The target was a protein annotated as recombinase RecA from Ursidibacter maritimus, possibly a single domain of it. The site was largely helical, with an aromatic and aliphatic surface bordered by acidic and polar side chains. The binder was a nanobody, and both chains are numbered sequentially rather than by an antibody scheme.

Target sequence: MKKFLTVFALTAGFSANVMAADFPKVCEEYFELAAEWLEKSGQQGEVQKAALDVIKQQFAEVPKDAQEEACKQALVEIKKALGK

Starting design: EVQLVESGGGLVQAGGSLRLSCAASGFESDLYSKYWYRQAPGKEREWVAAISYSGTTRYADSVKGRFTISRDNSKNTVYLQMNSLKPEDTAVYYCNVLDLGGAVIMRLYWGQGTQVTVSS

Computed backbone of the complex, before any changes:
Amino acid sequence: MKKFLTVFALTAGFSANVMAADFPKVCEEYFELAAEWLEKSGQQGEVQKAALDVIKQQFAEVPKDAQEEACKQALVEIKKALGK
Amino acid sequence: EVQLVESGGGLVQAGGSLRLSCAASGFESDLYSKYWYRQAPGKEREWVAAISYSGTTRYADSVKGRFTISRDNSKNTVYLQMNSLKPEDTAVYYCNVLDLGGAVIMRLYWGQGTQVTVSS
Repeated sequence: MKKFLTVFALTAGFSANVMAADFPKVCEEYFELAAEWLEKSGQQGEVQKAALDVIKQQFAEVPKDAQEEACKQALVEIKKALGK
Repeated sequence: EVQLVESGGGLVQAGGSLRLSCAASGFESDLYSKYWYRQAPGKEREWVAAISYSGTTRYADSVKGRFTISRDNSKNTVYLQMNSLKPEDTAVYYCNVLDLGGAVIMRLYWGQGTQVTVSS
């Protein structure tokens, strides 16, 4: 079922339908760079990928202009980390 | 270690007010967006309010004009002032923080929730 909560961080693998989300373009760019970064992170990257999927599900509930604002800032930070 | 602690929930009569607090600790960056969500019995979780890292506030239509989100950065605390409460506001309220870059990848943190019950 669609339960979240702090317990969600302790339990993985709830059956979830794919939540289709139409994120702003800056968010799609961020998620692509995040995937690149996480691929380089090995086992730690796999844990973070699952957390990122949870973020996408919950982020989709937030208004699009708030999504865009957050992703613009996150994009700045990940580009610094990637040397871009 | 990141910790979020909500407080301020309780039982209140319809038309009354409550102020929820969420104290955060253990963050390595000041790039946070902060949110309140709620979940009523038998319903899906819904977003209620946001305050971005830049201070911009946003509200769900169902609470607009009645609820106010604010923050005190010196205490690393976010608040939800809830006025004109209705029985349909009865829910567990959750603080949620999105770290936008402290660990390179954005990270989401949740509090344990605080119960708000509005009796008619």

All structures and binding effects described here were inferred by computation, and none was observed experimentally. In the starting model, the binder's CDR3 lay against the target's Tyr30, Trp37, Ile55 and Phe59, while CDR2 faced the target's Asp65 and Glu69. Each variant was made from the baseline, the best design up to that point.

## Variant 1: T56S/T57L/A103D

In the binder's CDR2, Thr56 grazed the target's Glu69, while neighboring Thr57 and CDR3 Ala103 had no steady contact. Binding was predicted to be far weaker than for the baseline. No reliable pose emerged, a result the sparse original contacts did not explain.

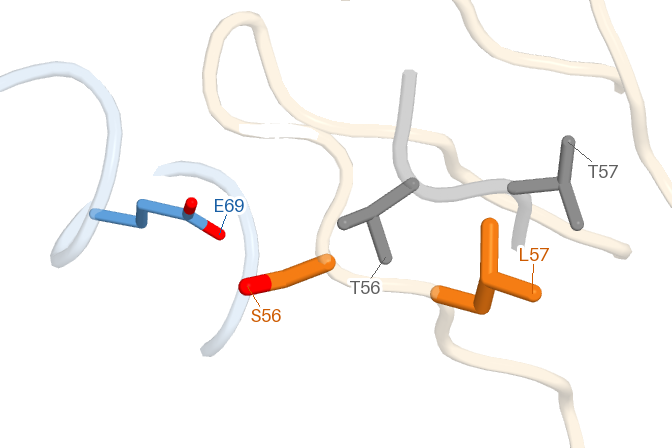
T56S and T57L are shown near Glu69, with old side chains in gray, new ones in orange and target residues in blue. Throughout, dashed lines are the polar contacts of just the one model drawn; some don't hold up in repeat predictions, and the text doesn't count them.

## Variant 2: Y53I/L98G/V104L

The binder's CDR2 Tyr53 rested on the target's Glu69 and Gln73. In CDR3, Leu98 met the target's Phe59, and Val104 its Trp37, Ile78 and Ala81. With these substitutions in place, predicted binding fell sharply. The complex could not be modelled with confidence. Glycine may have left Phe59 uncovered, and leucine may have crowded the surface that valine had occupied.

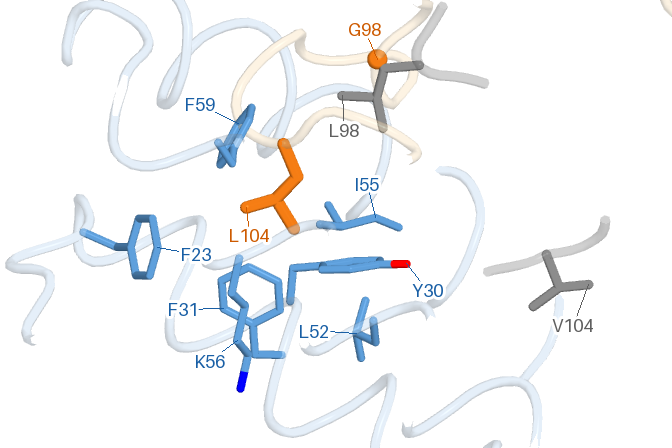
V104L and L98G are laid onto the earlier design's pose, near target Tyr30, Ile55 and Phe59.

## Variant 3: Y35F/R107Y/L108Y

CDR1 Tyr35 lay against the target's Val62. In CDR3, Arg107 brushed the target's Gln48 and Ile55, and Leu108 contacted its Ile55 and Gln58. The computed verdict was strongly detrimental, and no dependable pose was found. A ring at position 108 may have been too bulky, although the loss of Tyr35's hydroxyl could also have mattered.

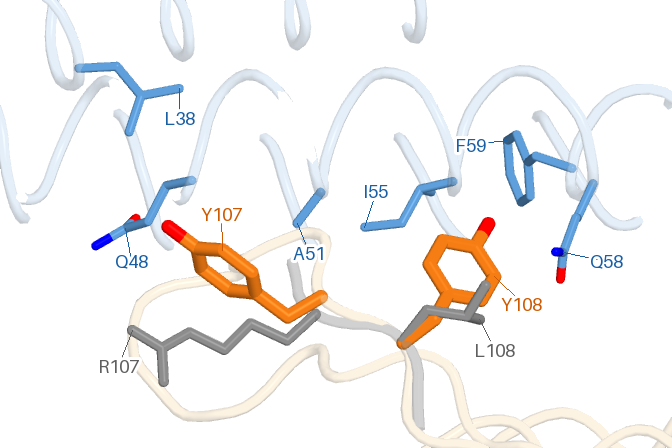
L108Y and R107Y are laid onto the earlier design's pose, near target Gln48, Ile55 and Gln58.

## Variant 4: Y35G/Y53K/S54M

The binder's Tyr35 covered the target's Val62, Tyr53 met its Glu69 and Gln73, and CDR2 Ser54 hydrogen-bonded to that glutamate. Taken as a whole, the variant was expected to bind much less tightly than the baseline. Its placement was unresolved. Glycine removed a packing side chain and methionine removed a hydrogen-bond donor, either of which could have contributed.

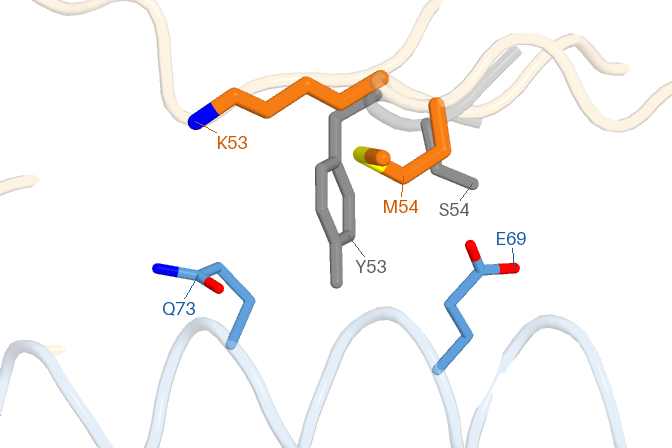
Y53K and S54M are laid onto the earlier design's pose, beside target Glu69 and Gln73.

## Variant 5: R58Y/R107P/L108I

CDR2 Arg58 formed salt bridges with the target's Asp65 and Glu69 and lay against its Asp65 and Ala66. Arg107 made only glancing contacts, and Leu108 met the target's Ile55 and Gln58. The variant performed far worse than the baseline in the prediction.

In a shifted pose, Tyr58 covered the target's Pro63, Asp65 and Ala66, Pro107 had no steady partner, and Ile108 kept only the target's Ile55. The binder's Leu100 moved from the target's Ala70 and Gln73 to its Tyr30 and Phe59. Proline and a β-branched residue side by side may have distorted CDR3.

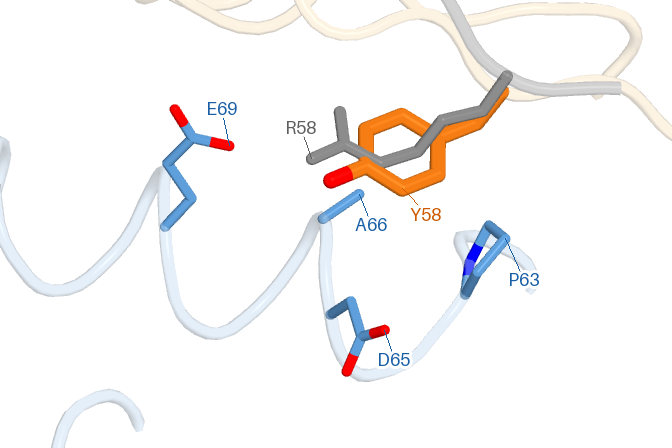
R58Y is shown with target Pro63, Asp65, Ala66 and Glu69.

## Variant 6: Y35S/Y53F/I105L

The binder's Tyr35 contacted the target's Val62, Tyr53 its Glu69 and Gln73, and CDR3 Ile105 its Ala34, Trp37 and Leu38. Binding was computed to be far weaker than for the baseline, with no credible pose. This was the third such result involving Tyr35, which suggested a need for that residue without isolating its role.

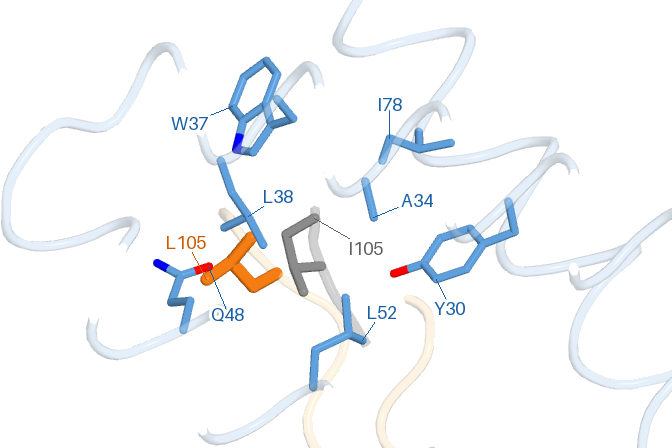
I105L is laid onto the earlier design's pose, near target Ala34, Trp37 and Leu38.

## Variant 7: L31K/K34T/R107T

In CDR1, Leu31 lay against the target's Gln73 and Glu77, and Lys34 had no steady partner. Arg107 skimmed the target's Gln48 and Ile55. With these substitutions, predicted binding fell.

Lys31 formed a salt bridge with the target's Glu77 but also approached its Lys80, and neither threonine made steady contact. The pose shifted, separating the binder's Leu98 from the target's Phe59 and Ile105 from the target's Leu38. Lost hydrophobic packing and nearby like charge may have outweighed the new ion pair.

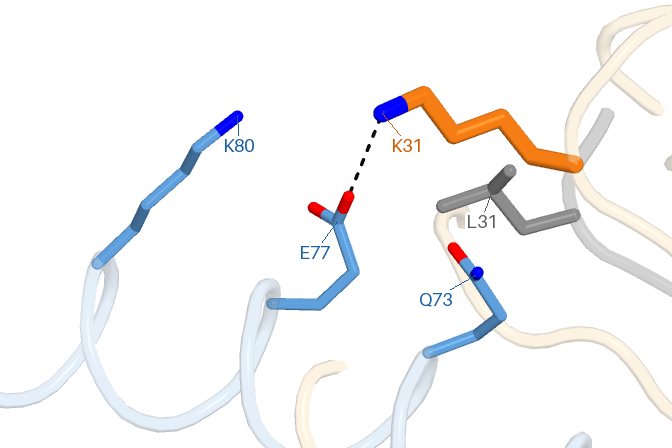
L31K is shown with target Gln73, Glu77 and Lys80.

## Variant 8: R58Y/V104G/I105M

The binder's Arg58 paired with the target's Asp65 and Glu69. Val104 contacted the target's Trp37, Ile78 and Ala81, and Ile105 its Ala34, Trp37 and Leu38. The predicted effect was beneficial, and this variant became the baseline.

Tyr58 lay across the target's Pro63, Asp65 and Ala66, Gly104 made only light contacts, and Met105 packed against the target's Trp37 and Leu38. As the pose shifted, the binder's Met106 gained the target's Phe59, and framework Tyr37 hydrogen-bonded to the side chain of the target's Gln58. Glycine and a flexible methionine may have let CDR3 settle more closely. R58Y had also appeared in variant 5, so it did not ensure a gain.

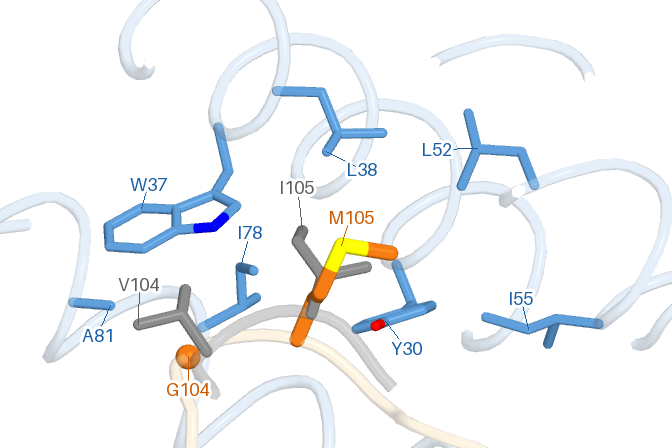
I105M and V104G are shown with target Trp37, Leu38, Ile78 and Ala81.

## Variant 9: G102D/A103D/M106Y

In CDR3, Gly102 had no steady contact and Ala103 grazed the target's Trp37. Met106 lay among the target's Tyr30, Ile55, Phe59, Ala70, Cys71 and Ala74, with a backbone hydrogen bond to Tyr30. The variant was expected to bind more tightly than the baseline and was carried forward.

Tyr106 kept most of that packing and hydrogen-bonded to the backbone of the target's Ala70, while the backbone of the binder's Gly104 took over the bond to Tyr30. Asp103 rested on the target's Trp37, and Asp102 brushed its Glu77 and Ala81. Tyrosine plausibly suited this pocket because it offered both a nonpolar ring and a hydroxyl, though its contribution was not isolated.

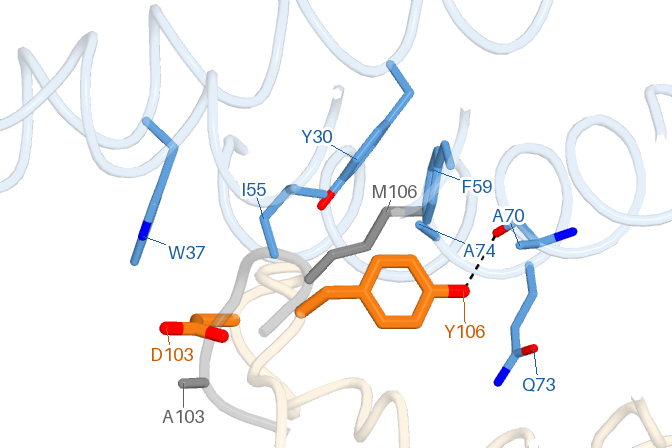
M106Y and A103D are shown with target Tyr30, Trp37, Phe59 and Ala70.

## Variant 10: L31K/K34T/L108S

The binder's Leu31 now only grazed the target's Gln73, Lys34 had no steady contact, and Leu108 met the target's Ile55 and Gln58. In the prediction, the variant performed better than the baseline, which it replaced.

Lys31 formed a salt bridge with the target's Glu77, although the binder's Asp102 now sat near the same negative charge. Thr34 stayed uninvolved. Ser108 hydrogen-bonded to the target's Gln58, which lost its bond to the binder's Tyr37. Unlike in variant 7, L31K/K34T cost little existing contact, so the difference may have reflected the remodelled CDR3 or the accompanying substitution.

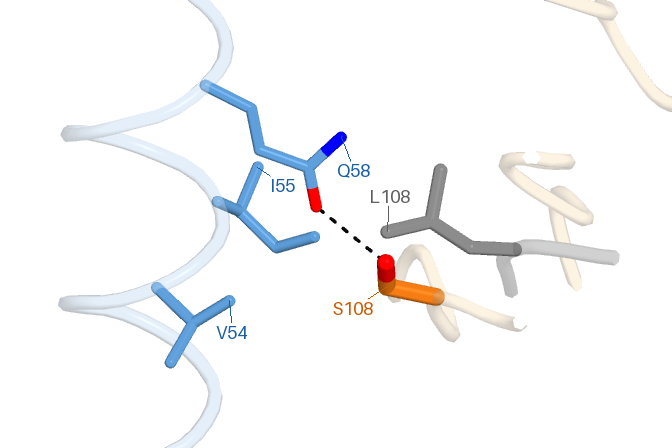
L108S is shown with target Val54, Ile55 and Gln58.

## Variant 11: S33T/Y53S/T57L

CDR1 Ser33 and CDR2 Thr57 lacked steady contacts, while Tyr53 rested on the target's Gln73. The variant was predicted to bind about as strongly as the baseline and was not adopted. Ser53 hydrogen-bonded to the target's Gln73, perhaps offsetting the lost ring contact. Thr33 and Leu57 remained without partners.

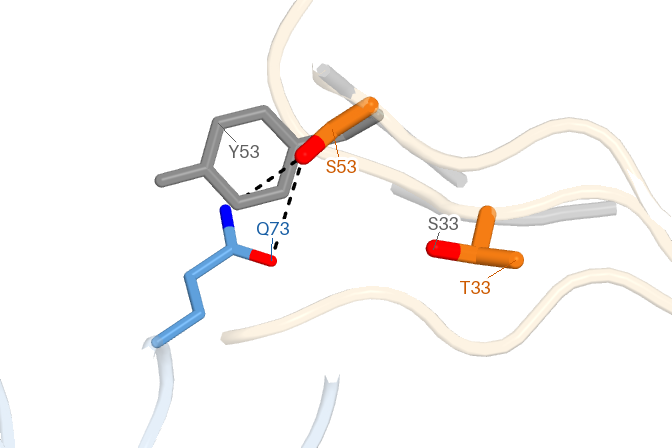
Y53S and S33T are shown near target Gln73.

## Variant 12: K31I/Y53S/R107S

The binder's Lys31 paired with the target's Glu77, Tyr53 contacted its Gln73, and Arg107 had no steady partner. With these substitutions, predicted binding stayed about level, and the baseline was retained.

Ser53 again hydrogen-bonded to the target's Gln73, Ile31 merely brushed that residue, and Ser107 made no steady contact. The salt bridge disappeared, but so did the close approach of the binder's Asp102 to the target's Glu77, and the two changes may have cancelled.

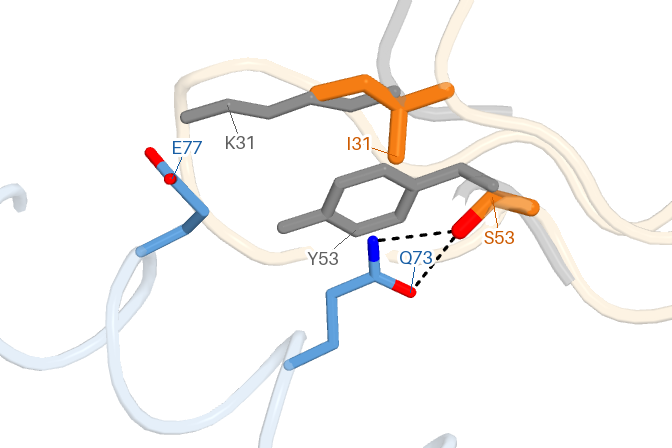
Y53S and K31I are shown with target Gln73 and Glu77.

## Variant 13: G104I/Y106V/S108Q

The binder's Gly104 made a backbone hydrogen bond to the target's Tyr30, Tyr106 filled the pocket between Tyr30, Phe59 and Ala70, and Ser108 bonded to the target's Gln58. The computed effect was severely detrimental.

In a shifted pose, Val106 left the pocket for the target's Gln48 and Leu52. Ile104 packed on the target's Trp37 and Ala81 without the Tyr30 bond, while Gln108 kept the bond to Gln58 and added the target's Ile55. Valine was probably too small to anchor the loop as tyrosine had.

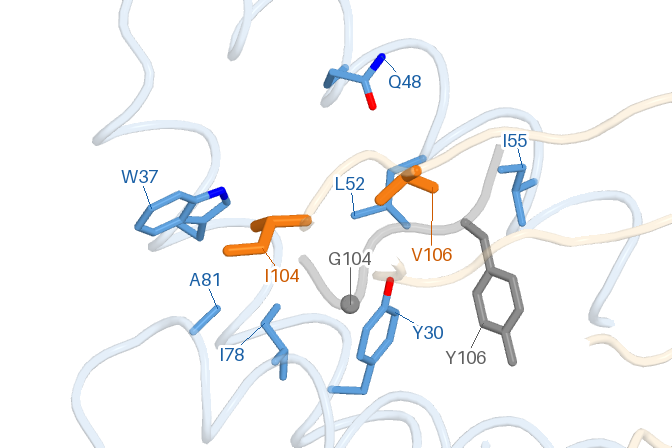
Y106V and G104I are shown with target Tyr30, Trp37, Gln48 and Leu52.

## Variant 14: Y35A/G104Q/S108I

The binder's Tyr35 covered the target's Val62, while Gly104 and Ser108 hydrogen-bonded to the target's Tyr30 and Gln58, respectively. This variant was expected to bind far less tightly than the baseline, and no trustworthy pose emerged. Alanine removed the ring, isoleucine could not supply serine's hydrogen bond, and glutamine may have hindered the backbone's approach to Tyr30.

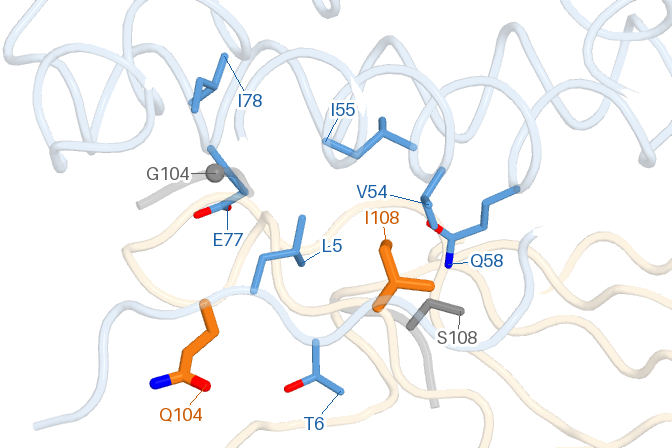
S108I and G104Q are shown with target residues including Ile55, Gln58, Glu77 and Ile78.

## Variant 15: S33N/Y53S/R107S

The binder's Ser33 and Arg107 had no steady contacts, and Tyr53 lay against the target's Gln73. The modelled variant performed far worse than the baseline.

Asn33, Ser53 and Ser107 only grazed the target's Ala70, Gln73 and Thr6, respectively. The pose shifted, breaking the Lys31 salt bridge and the contact of the binder's Leu100 with Gln73. Since Y53S/R107S had been tolerated in variant 12, the larger Asn33 was a plausible cause, although the two variants also differed at position 31.

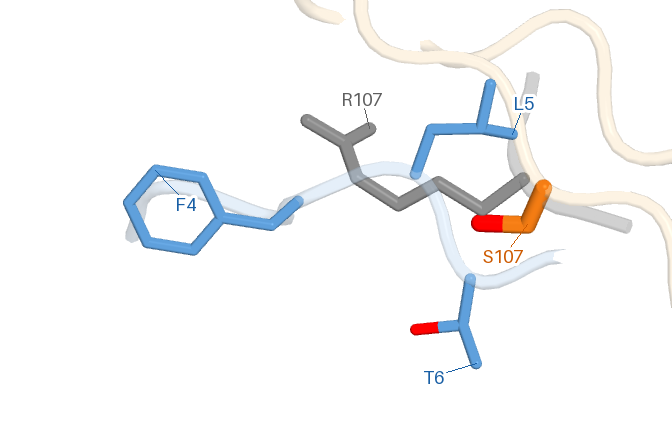
R107S is shown near target Phe4, Leu5 and Thr6.

## Variant 16: Y58F/L98E/D102N

In this baseline, the binder's Tyr58 lay on the target's Asp65 and Ala66 and hydrogen-bonded to its Glu69. Leu98 contacted the target's Phe59, and Asp102 sat near its Glu77. Binding was predicted to be much weaker, and the pose was undetermined. Losing the tyrosine hydroxyl and placing a charge against Phe59 may have outweighed any relief of repulsion at position 102.

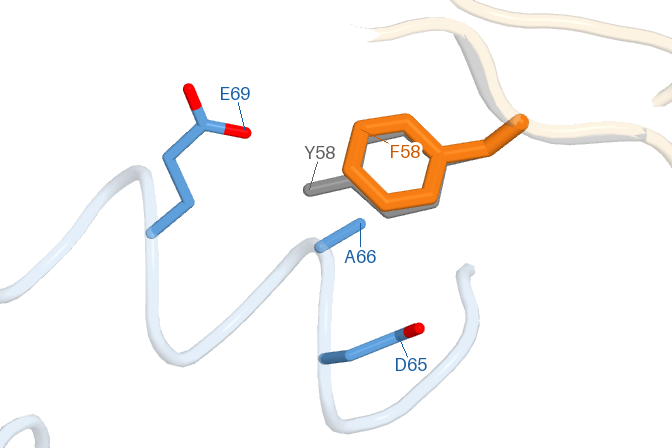
Y58F is laid onto the earlier design's pose, beside target Asp65, Ala66 and Glu69.

## Variant 17: T56S/L100I/D102W

The binder's Thr56 skimmed the target's Glu69, CDR3 Leu100 covered its Gln73, Ala74 and Glu77, and Asp102 lay near that last residue. With these substitutions, predicted binding dropped steeply.

Ser56 gained a hydrogen bond to Glu69, but Ile100 kept only Ala74, and Trp102 scarcely reached Glu77. The pose shifted, and the binder lost its Lys31 salt bridge, its Asp103 packing and its Gly104 bond. Branching at position 100 or bulk at 102 may have unseated the loop.

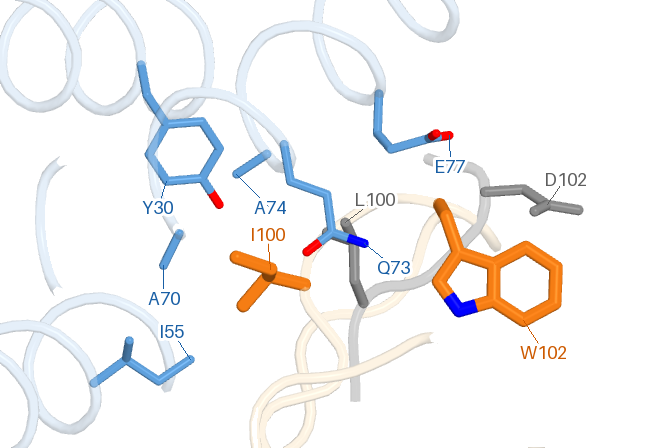
L100I and D102W are shown with target Gln73, Ala74 and Glu77.

## Variant 18: G101V/G104A/Y109L

In CDR3, Gly101 brushed the target's Glu77, Gly104 bonded to its Tyr30, and Tyr109 rested on its Thr6. The predicted verdict was strongly detrimental.

Val101 packed against the target's Gln73 and Ala74 in a shifted pose, while the binder's Leu100 lost Gln73 and Glu77. Ala104 no longer bonded to Tyr30, Leu109 had no steady partner, and the Lys31 salt bridge broke. The loop may have depended on the small size and backbone freedom of its glycines.

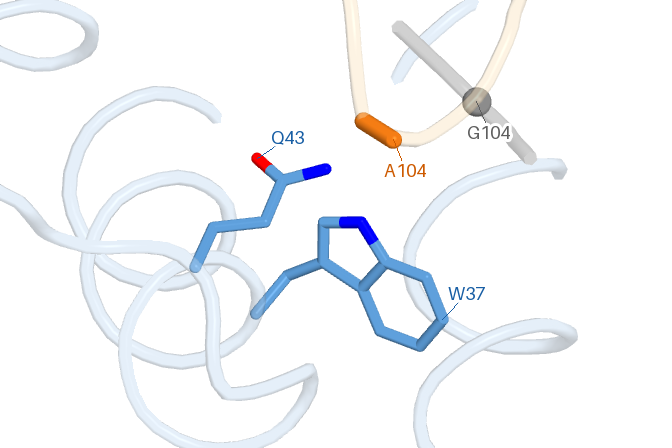
G104A is shown with the old binder laid onto the new pose, near target Trp37 and Gln43.

## The resulting design

Variant 10 was the best design overall, combining L31K/K34T/R58Y/G102D/A103D/V104G/I105M/M106Y/L108S. It was predicted to bind far better than the starting design, and its interface was modelled with confidence.

Final sequence: EVQLVESGGGLVQAGGSLRLSCAASGFESDKYSTYWYRQAPGKEREWVAAISYSGTTYYADSVKGRFTISRDNSKNTVYLQMNSLKPEDTAVYYCNVLDLGDDGMYRSYWGQGTQVTVSS

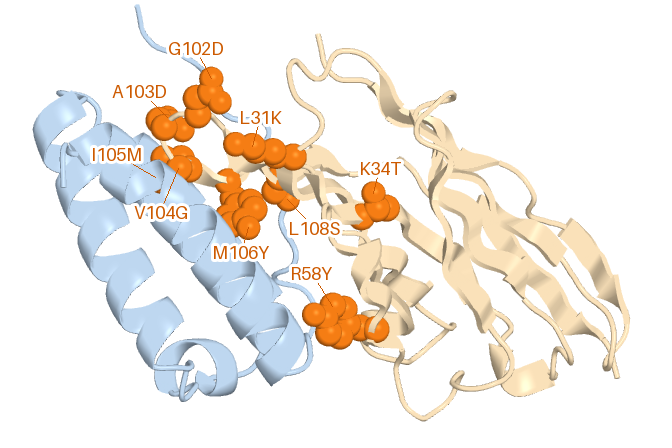
The final complex is shown with the target in pale blue, the binder in pale orange and side chains that differ from the start as orange spheres.

## What the predictions favored

Because substitutions were always grouped, preferences at single positions remained inferences. The predictions favored a CDR3 anchored by Tyr106, its ring among the target's Tyr30, Ile55 and Phe59 and a hydrogen bond reaching the Ala70 backbone. Around it, they favored glycine at 104 for a close approach to Tyr30, methionine at 105 against the target's Trp37 and Leu38, and leucines at 98 and 100 against the target's Phe59 and Ala74.

At the edges, the favored design placed a small polar Ser108 against the target's Gln58, hydroxyls from Ser52, Ser54 and Tyr58 against the target's Glu69, and Tyr35 over the target's Val62. The Lys31 salt bridge appeared dispensable, and position 53 could accept serine in some combinations.

Predicted binding fell in every variant that replaced the binder's Tyr35 or Leu98, restored a side chain at Gly104, or introduced a residue larger than serine at 108. Those changes were best avoided, as were new contacts gained at the cost of displacing CDR3 from the target's hydrophobic surface.